# Antibody substitutions against the putative nuclease YbcO

A phenylalanine stands out from a surface loop of YbcO, a putative nuclease of Enterobacteria phage 82, and offers its ring to an antibody's heavy chain. The site also includes a second loop, containing proline and glycine, and part of a helix.

Target sequence: MADLRKAARGRECQVRIPGVCNGNPETSVLAHIRLTGLCGTGTKPPDLIATIACSACHDEIDRRTHFVDAGYAKECALEGMARTQVIWLKEGVIKA

Starting antibody Fv: VH: QITLKESGPTLVKPTQTLTLTCTVSGFSVTEKAVHWIRQPPGKALEWLGVISSEDDKRYNAAFMSRLTITKDNSKNQVVLTMNNMDPVDTATYYCARRTERPVQLVYWGQGTLVTVSS VL: DIQMTQSPSSLSASVGDRVTITCKASQDIFSNLAWYQQKPGKAPKLLIYDATTRQTGVPDRFSGSGYGTDFTFTISSLQPEDIATYFCQQVLLIILTFGQGTKLEIK

All structures and binding effects here are computational predictions, not experimental measurements. The prefixes H: and L: mark the antibody's heavy and light chains, and unprefixed residues belong to the target. Numbering is sequential along each chain. Each variant is built on, and compared with, the baseline, meaning the best design so far.

## 1. L:Ile94Thr

The L:Ile94Thr variant is predicted to be a slightly stronger binder than the start, and becomes the baseline. In CDR-L3, isoleucine rests against Gly19 and Val20. Threonine keeps the main-chain hydrogen bond to Cys21 and trades that packing for hydrogen bonds to the backbone of Val20 and Cys21. A small hydroxyl-bearing side chain probably suits this exposed backbone.

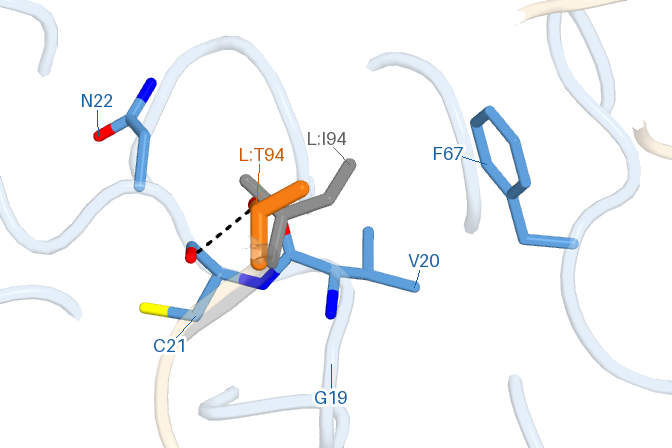
L:Ile94Thr, with the old side chain gray, the new one orange, and target Gly19, Val20, Cys21, Asn22 and Phe67 blue. In every panel, a dashed line is a polar contact in that particular model; only those that persist from model to model count as bonds in the text.

## 2. H:Lys32Asn and L:Thr94His

H:Lys32Asn with L:Thr94His produces looser predicted binding, so the baseline stands. In CDR-H1, asparagine loses lysine's salt bridge to Asp69 and finds no lasting partner. Histidine still bonds to Cys21 and lies against Val20 and Asn22, but lacks the hydrogen bond to Val20. Either loss could be responsible.

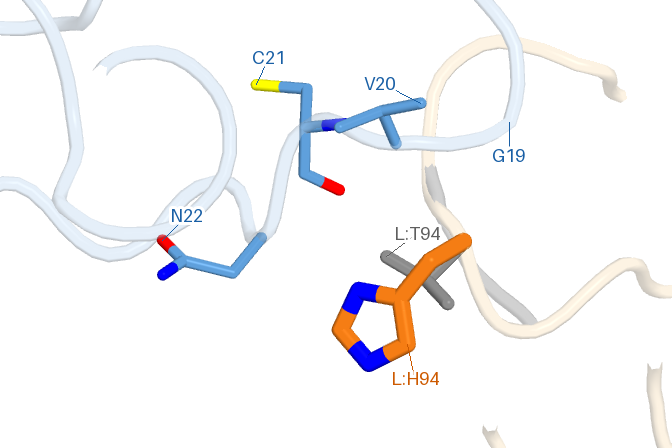
L:Thr94His beside target Gly19, Val20, Cys21 and Asn22.

## 3. H:Glu54Lys and L:Val91Ile

Introduced together, H:Glu54Lys and L:Val91Ile give a gain in computed binding, and both are carried forward. H:54, in CDR-H2, touches His66 before and after. L:91, in CDR-L3, keeps its packing against Pro18 and its main-chain hydrogen bond with Gly19. These unchanged contacts do not reveal which substitution helps.

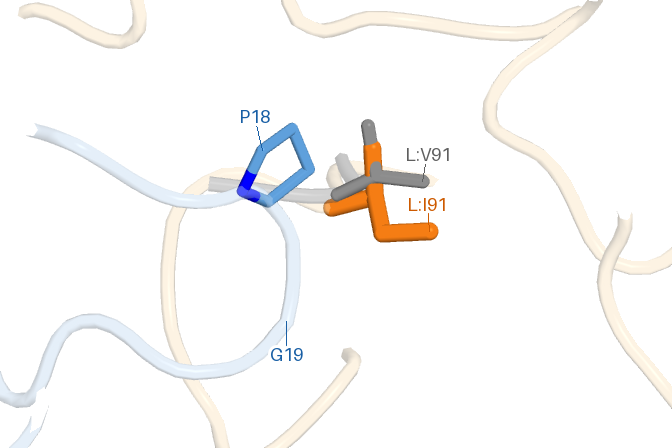
L:Val91Ile beside target Pro18 and Gly19.

## 4. H:Lys54Glu

Following H:Lys54Glu, predicted binding is essentially unaltered, and the baseline keeps lysine. Either side chain lies against His66, so charge seems unimportant here. This reversal points to L:Val91Ile as the source of the preceding gain, perhaps because the larger isoleucine fits Pro18 more closely.

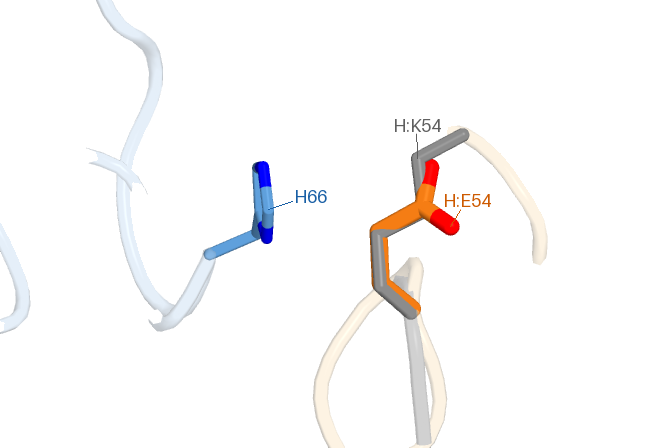
H:Lys54Glu beside target His66.

## 5. H:Arg58Leu

The H:Arg58Leu variant is modelled as a weaker binder and is set aside. Both residues at this CDR-H2 position contact Phe67. Arginine's long chain and flat, charged tip may cover an aromatic ring in a way that shorter, branched leucine cannot.

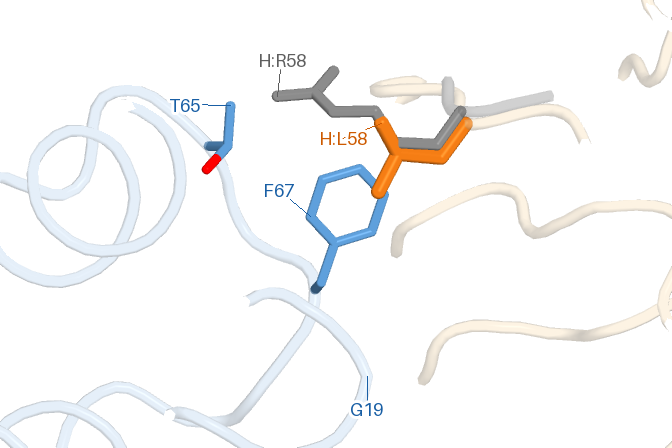
H:Arg58Leu with target Gly19, Thr65 and Phe67.

## 6. H:Arg58Trp

Compared with the baseline, H:Arg58Trp produces looser predicted binding, so arginine stays. Tryptophan also meets Phe67, but other contacts shift: H:Ala33 reaches that ring, while H:Arg98 touches Val68 and loses its hydrogen bond to the Pro18 backbone. Taken with leucine, this suggests that hydrophobic contact alone cannot replace arginine.

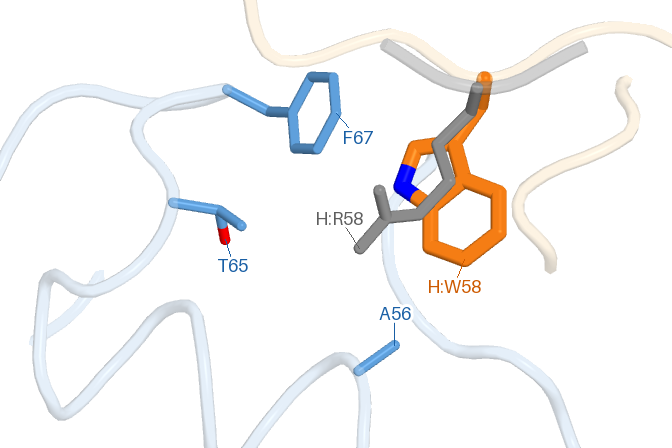
H:Arg58Trp with target Ala56, Thr65 and Phe67.

## 7. H:Arg101Lys

Introduced into the baseline, H:Arg101Lys gives no net change in computed binding and is not kept. This CDR-H3 arginine forms a salt bridge with Glu75 on the helix, which lysine only grazes. H:Val103 and L:Ile91 also slip away from Pro18. The contacts do not explain why these losses cost so little.

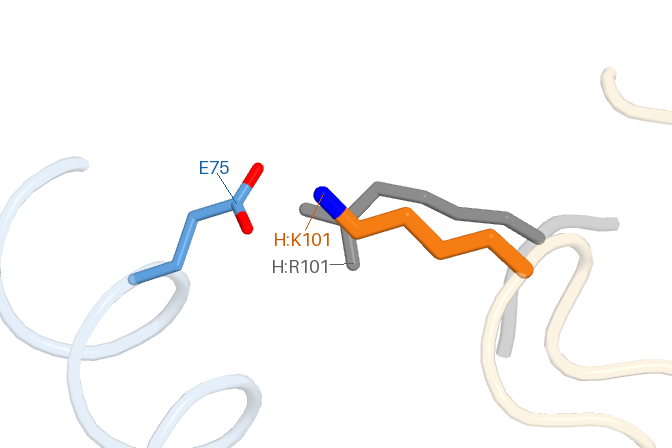
H:Arg101Lys beside target Glu75.

## 8. H:Glu100Leu

Following H:Glu100Leu, predicted binding is slightly enhanced, and leucine joins the baseline. The CDR-H3 glutamate touches Asp69 and Tyr72 and hydrogen-bonds to the Asp69 backbone, but places its negative charge near that of Asp69. Leucine retains only the packing against Asp69. Relief of the repulsion plausibly outweighs the lost bond.

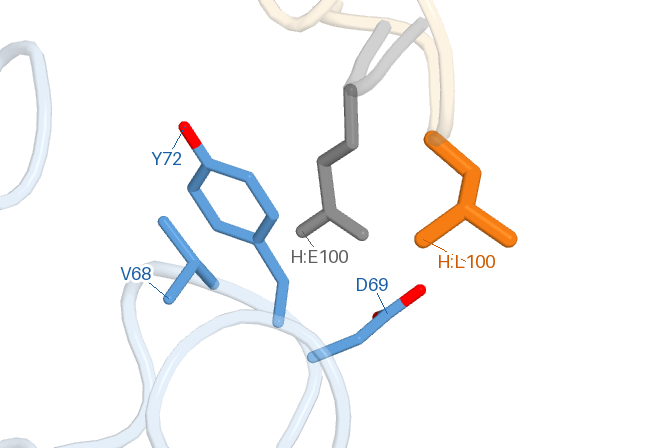
H:Glu100Leu with target Val68, Asp69 and Tyr72.

## 9. L:Leu92Arg

The L:Leu92Arg variant is expected to be a slightly stronger binder and becomes the baseline. In CDR-L3, leucine leans on Arg16, whereas arginine forms a salt bridge with Glu12. Meanwhile, H:Leu100 shifts from Asp69 to Tyr72. A positive charge near acidic Glu12 may account for the small benefit.

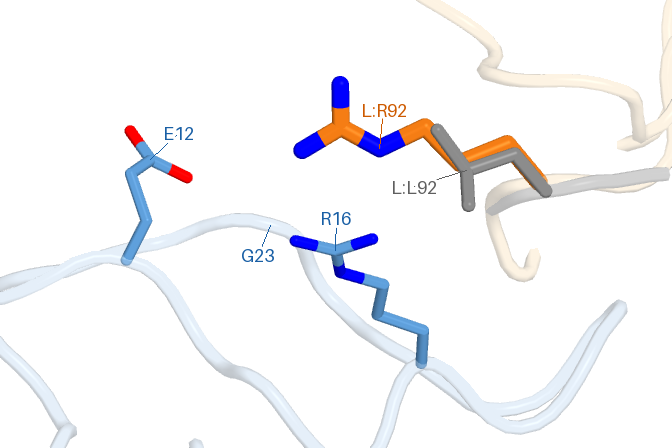
L:Leu92Arg with target Glu12, Arg16 and Gly23.

## 10. H:Arg101Lys

On the updated baseline, H:Arg101Lys produces equivalent predicted binding, and arginine remains. This time lysine preserves the salt bridge to Glu75. Since the outcome is similar with or without that bridge, it probably contributes little, as is common for ion pairs exposed to water.

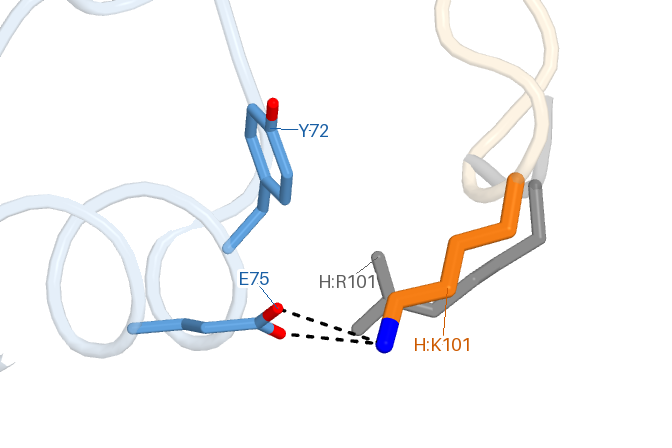
H:Arg101Lys beside target Tyr72 and Glu75.

## 11. H:Leu100Ile

Placed in the baseline, H:Leu100Ile brings no net change in modelled binding and is not adopted. Isoleucine contacts Asp69 in place of Tyr72, and H:Arg101 loses its bridge to Glu75. Both isomers are uncharged, which fits the idea that avoiding repulsion matters more here than exact shape.

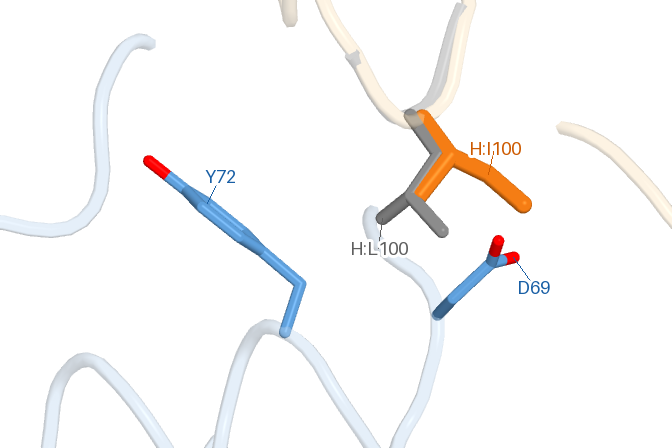
H:Leu100Ile beside target Asp69 and Tyr72.

## 12. H:Lys57Asp and H:Arg98His

Following H:Lys57Asp and H:Arg98His, predicted binding is reduced, and neither is kept. H:57, in CDR-H2, only brushes Phe67 in either form. In CDR-H3, histidine loses arginine's hydrogen bond to the Pro18 backbone and scarcely reaches Phe67. Contact with Tyr72 passes from H:Leu100 and H:Val103 to H:Arg101 and H:Pro102. The disturbed CDR-H3 is a plausible cause, though the charge reversal at H:57 may contribute.

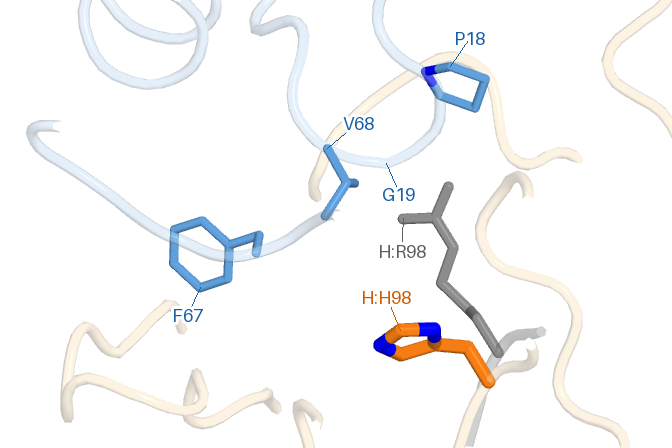
H:Arg98His with target Pro18, Gly19, Phe67 and Val68.

## 13. H:Ser52Leu and L:Phe30Gln

The variant carrying H:Ser52Leu and L:Phe30Gln is predicted to be a weaker binder and is dropped. In CDR-H2, leucine adds Thr65 to serine's contacts with His66 and Phe67. However, H:Lys54 leaves His66, H:Asp56 leaves Thr65, and H:Lys32 loses its bridge to Asp69. In CDR-L1, glutamine lies against Arg16 as phenylalanine does, and adds a hydrogen bond. Crowding by leucine or removal of the aromatic ring could explain the decline.

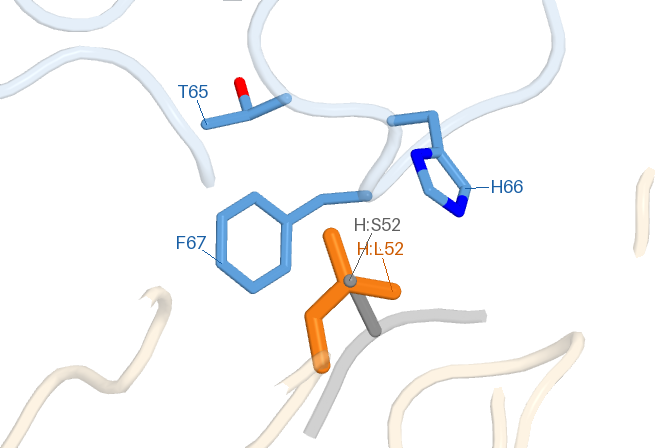
H:Ser52Leu beside target Thr65, His66 and Phe67.

## 14. L:Arg92Lys

Relative to the baseline, L:Arg92Lys produces equivalent computed binding, so arginine stays. Lysine lacks the bridge to Glu12 and merely skims Ile17, Pro18, Gly19 and Cys21. Arginine's advantage over leucine may therefore reflect general charge or polarity more than a particular ion pair.

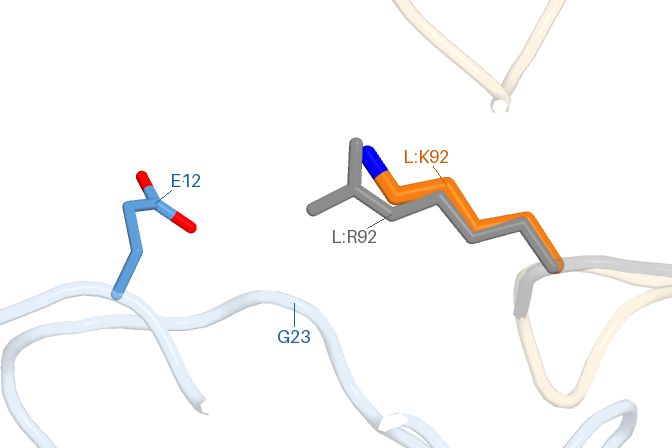
L:Arg92Lys with target Glu12 and Gly23.

## 15. H:Arg101Lys and L:Phe30Trp

Introduced together, H:Arg101Lys and L:Phe30Trp give no net change in predicted binding, and the baseline holds. Lysine gives up the Glu75 bridge without settling elsewhere, while tryptophan takes over phenylalanine's contact with Arg16. Because H:Arg101Lys is neutral alone, either aromatic ring appears acceptable at L:30.

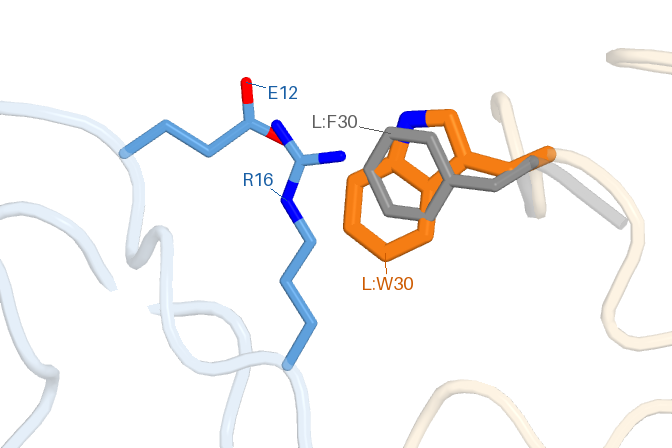
L:Phe30Trp with target Glu12 and Arg16.

## 16. H:Asp56Asn

Following H:Asp56Asn, modelled binding is about the same, and aspartate is retained. Both residues at this CDR-H2 position sit against Thr65 and Phe67 and hydrogen-bond to the His66 backbone. Their shared size and polarity seem to matter more than charge.

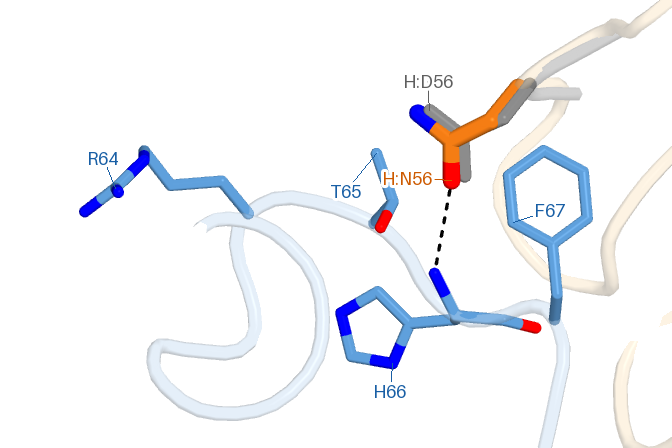
H:Asp56Asn with target Arg64, Thr65, His66 and Phe67.

## 17. L:Arg92Tyr and L:Thr94Gln

The variant with L:Arg92Tyr and L:Thr94Gln is computed to be a weaker binder and is not carried forward. Tyrosine exchanges the Glu12 bridge for contact with Arg16 and Cys21 and a main-chain bond to Gly19. Glutamine bonds to Val20 and keeps the main-chain link to Cys21, but loses threonine's side-chain bond there. The missing charge, the longer residue at L:94, or both may be responsible.

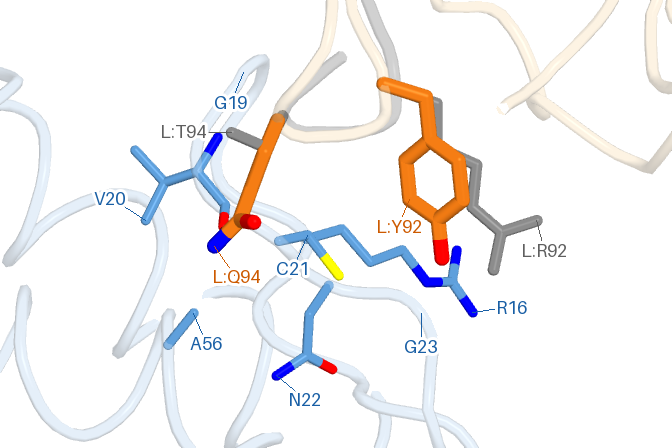
L:Arg92Tyr and L:Thr94Gln with target residues including Arg16, Gly19, Val20 and Cys21.

## The resulting design

The best design overall is variant 9, which carries H:Glu54Lys, H:Glu100Leu, L:Val91Ile, L:Leu92Arg and L:Ile94Thr. It is predicted to bind far better than the start, and its interface is modelled with confidence.

Final sequence: VH: QITLKESGPTLVKPTQTLTLTCTVSGFSVTEKAVHWIRQPPGKALEWLGVISSKDDKRYNAAFMSRLTITKDNSKNQVVLTMNNMDPVDTATYYCARRTLRPVQLVYWGQGTLVTVSS VL: DIQMTQSPSSLSASVGDRVTITCKASQDIFSNLAWYQQKPGKAPKLLIYDATTRQTGVPDRFSGSGYGTDFTFTISSLQPEDIATYFCQQIRLTILTFGQGTKLEIK

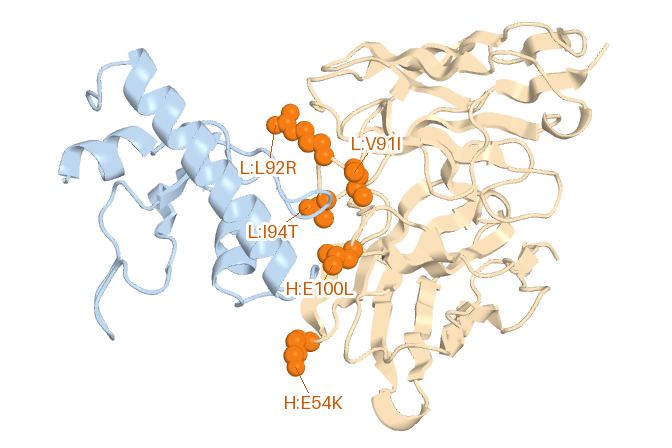
The whole final complex, with the target pale blue, the antibody pale orange and the side chains that differ from the start as orange spheres.

## What this target wants from a binder

Along the loop from Pro18 to Cys21, the predictions favor a CDR-L3 that pairs with the target's backbone, with isoleucine at L:91 against Pro18 and a small hydrogen-bonding threonine at L:94. Nearby, they lean toward a basic residue at L:92 and accept phenylalanine or tryptophan at L:30 against Arg16.

Around Phe67, they favor arginine at H:58 over leucine or tryptophan. Near Asp69, they modestly favor an uncharged aliphatic residue at H:100, where glutamate is best avoided. There is more freedom at H:54 (lysine or glutamate), H:56 (aspartate or asparagine) and H:101 (arginine or lysine).

More tentatively, the predictions favor keeping H:Lys32 for Asp69 and H:Arg98 for the Pro18 backbone, and avoiding larger side chains at H:52 and L:94. That advice rests mainly on paired substitutions, whose separate effects remain unresolved.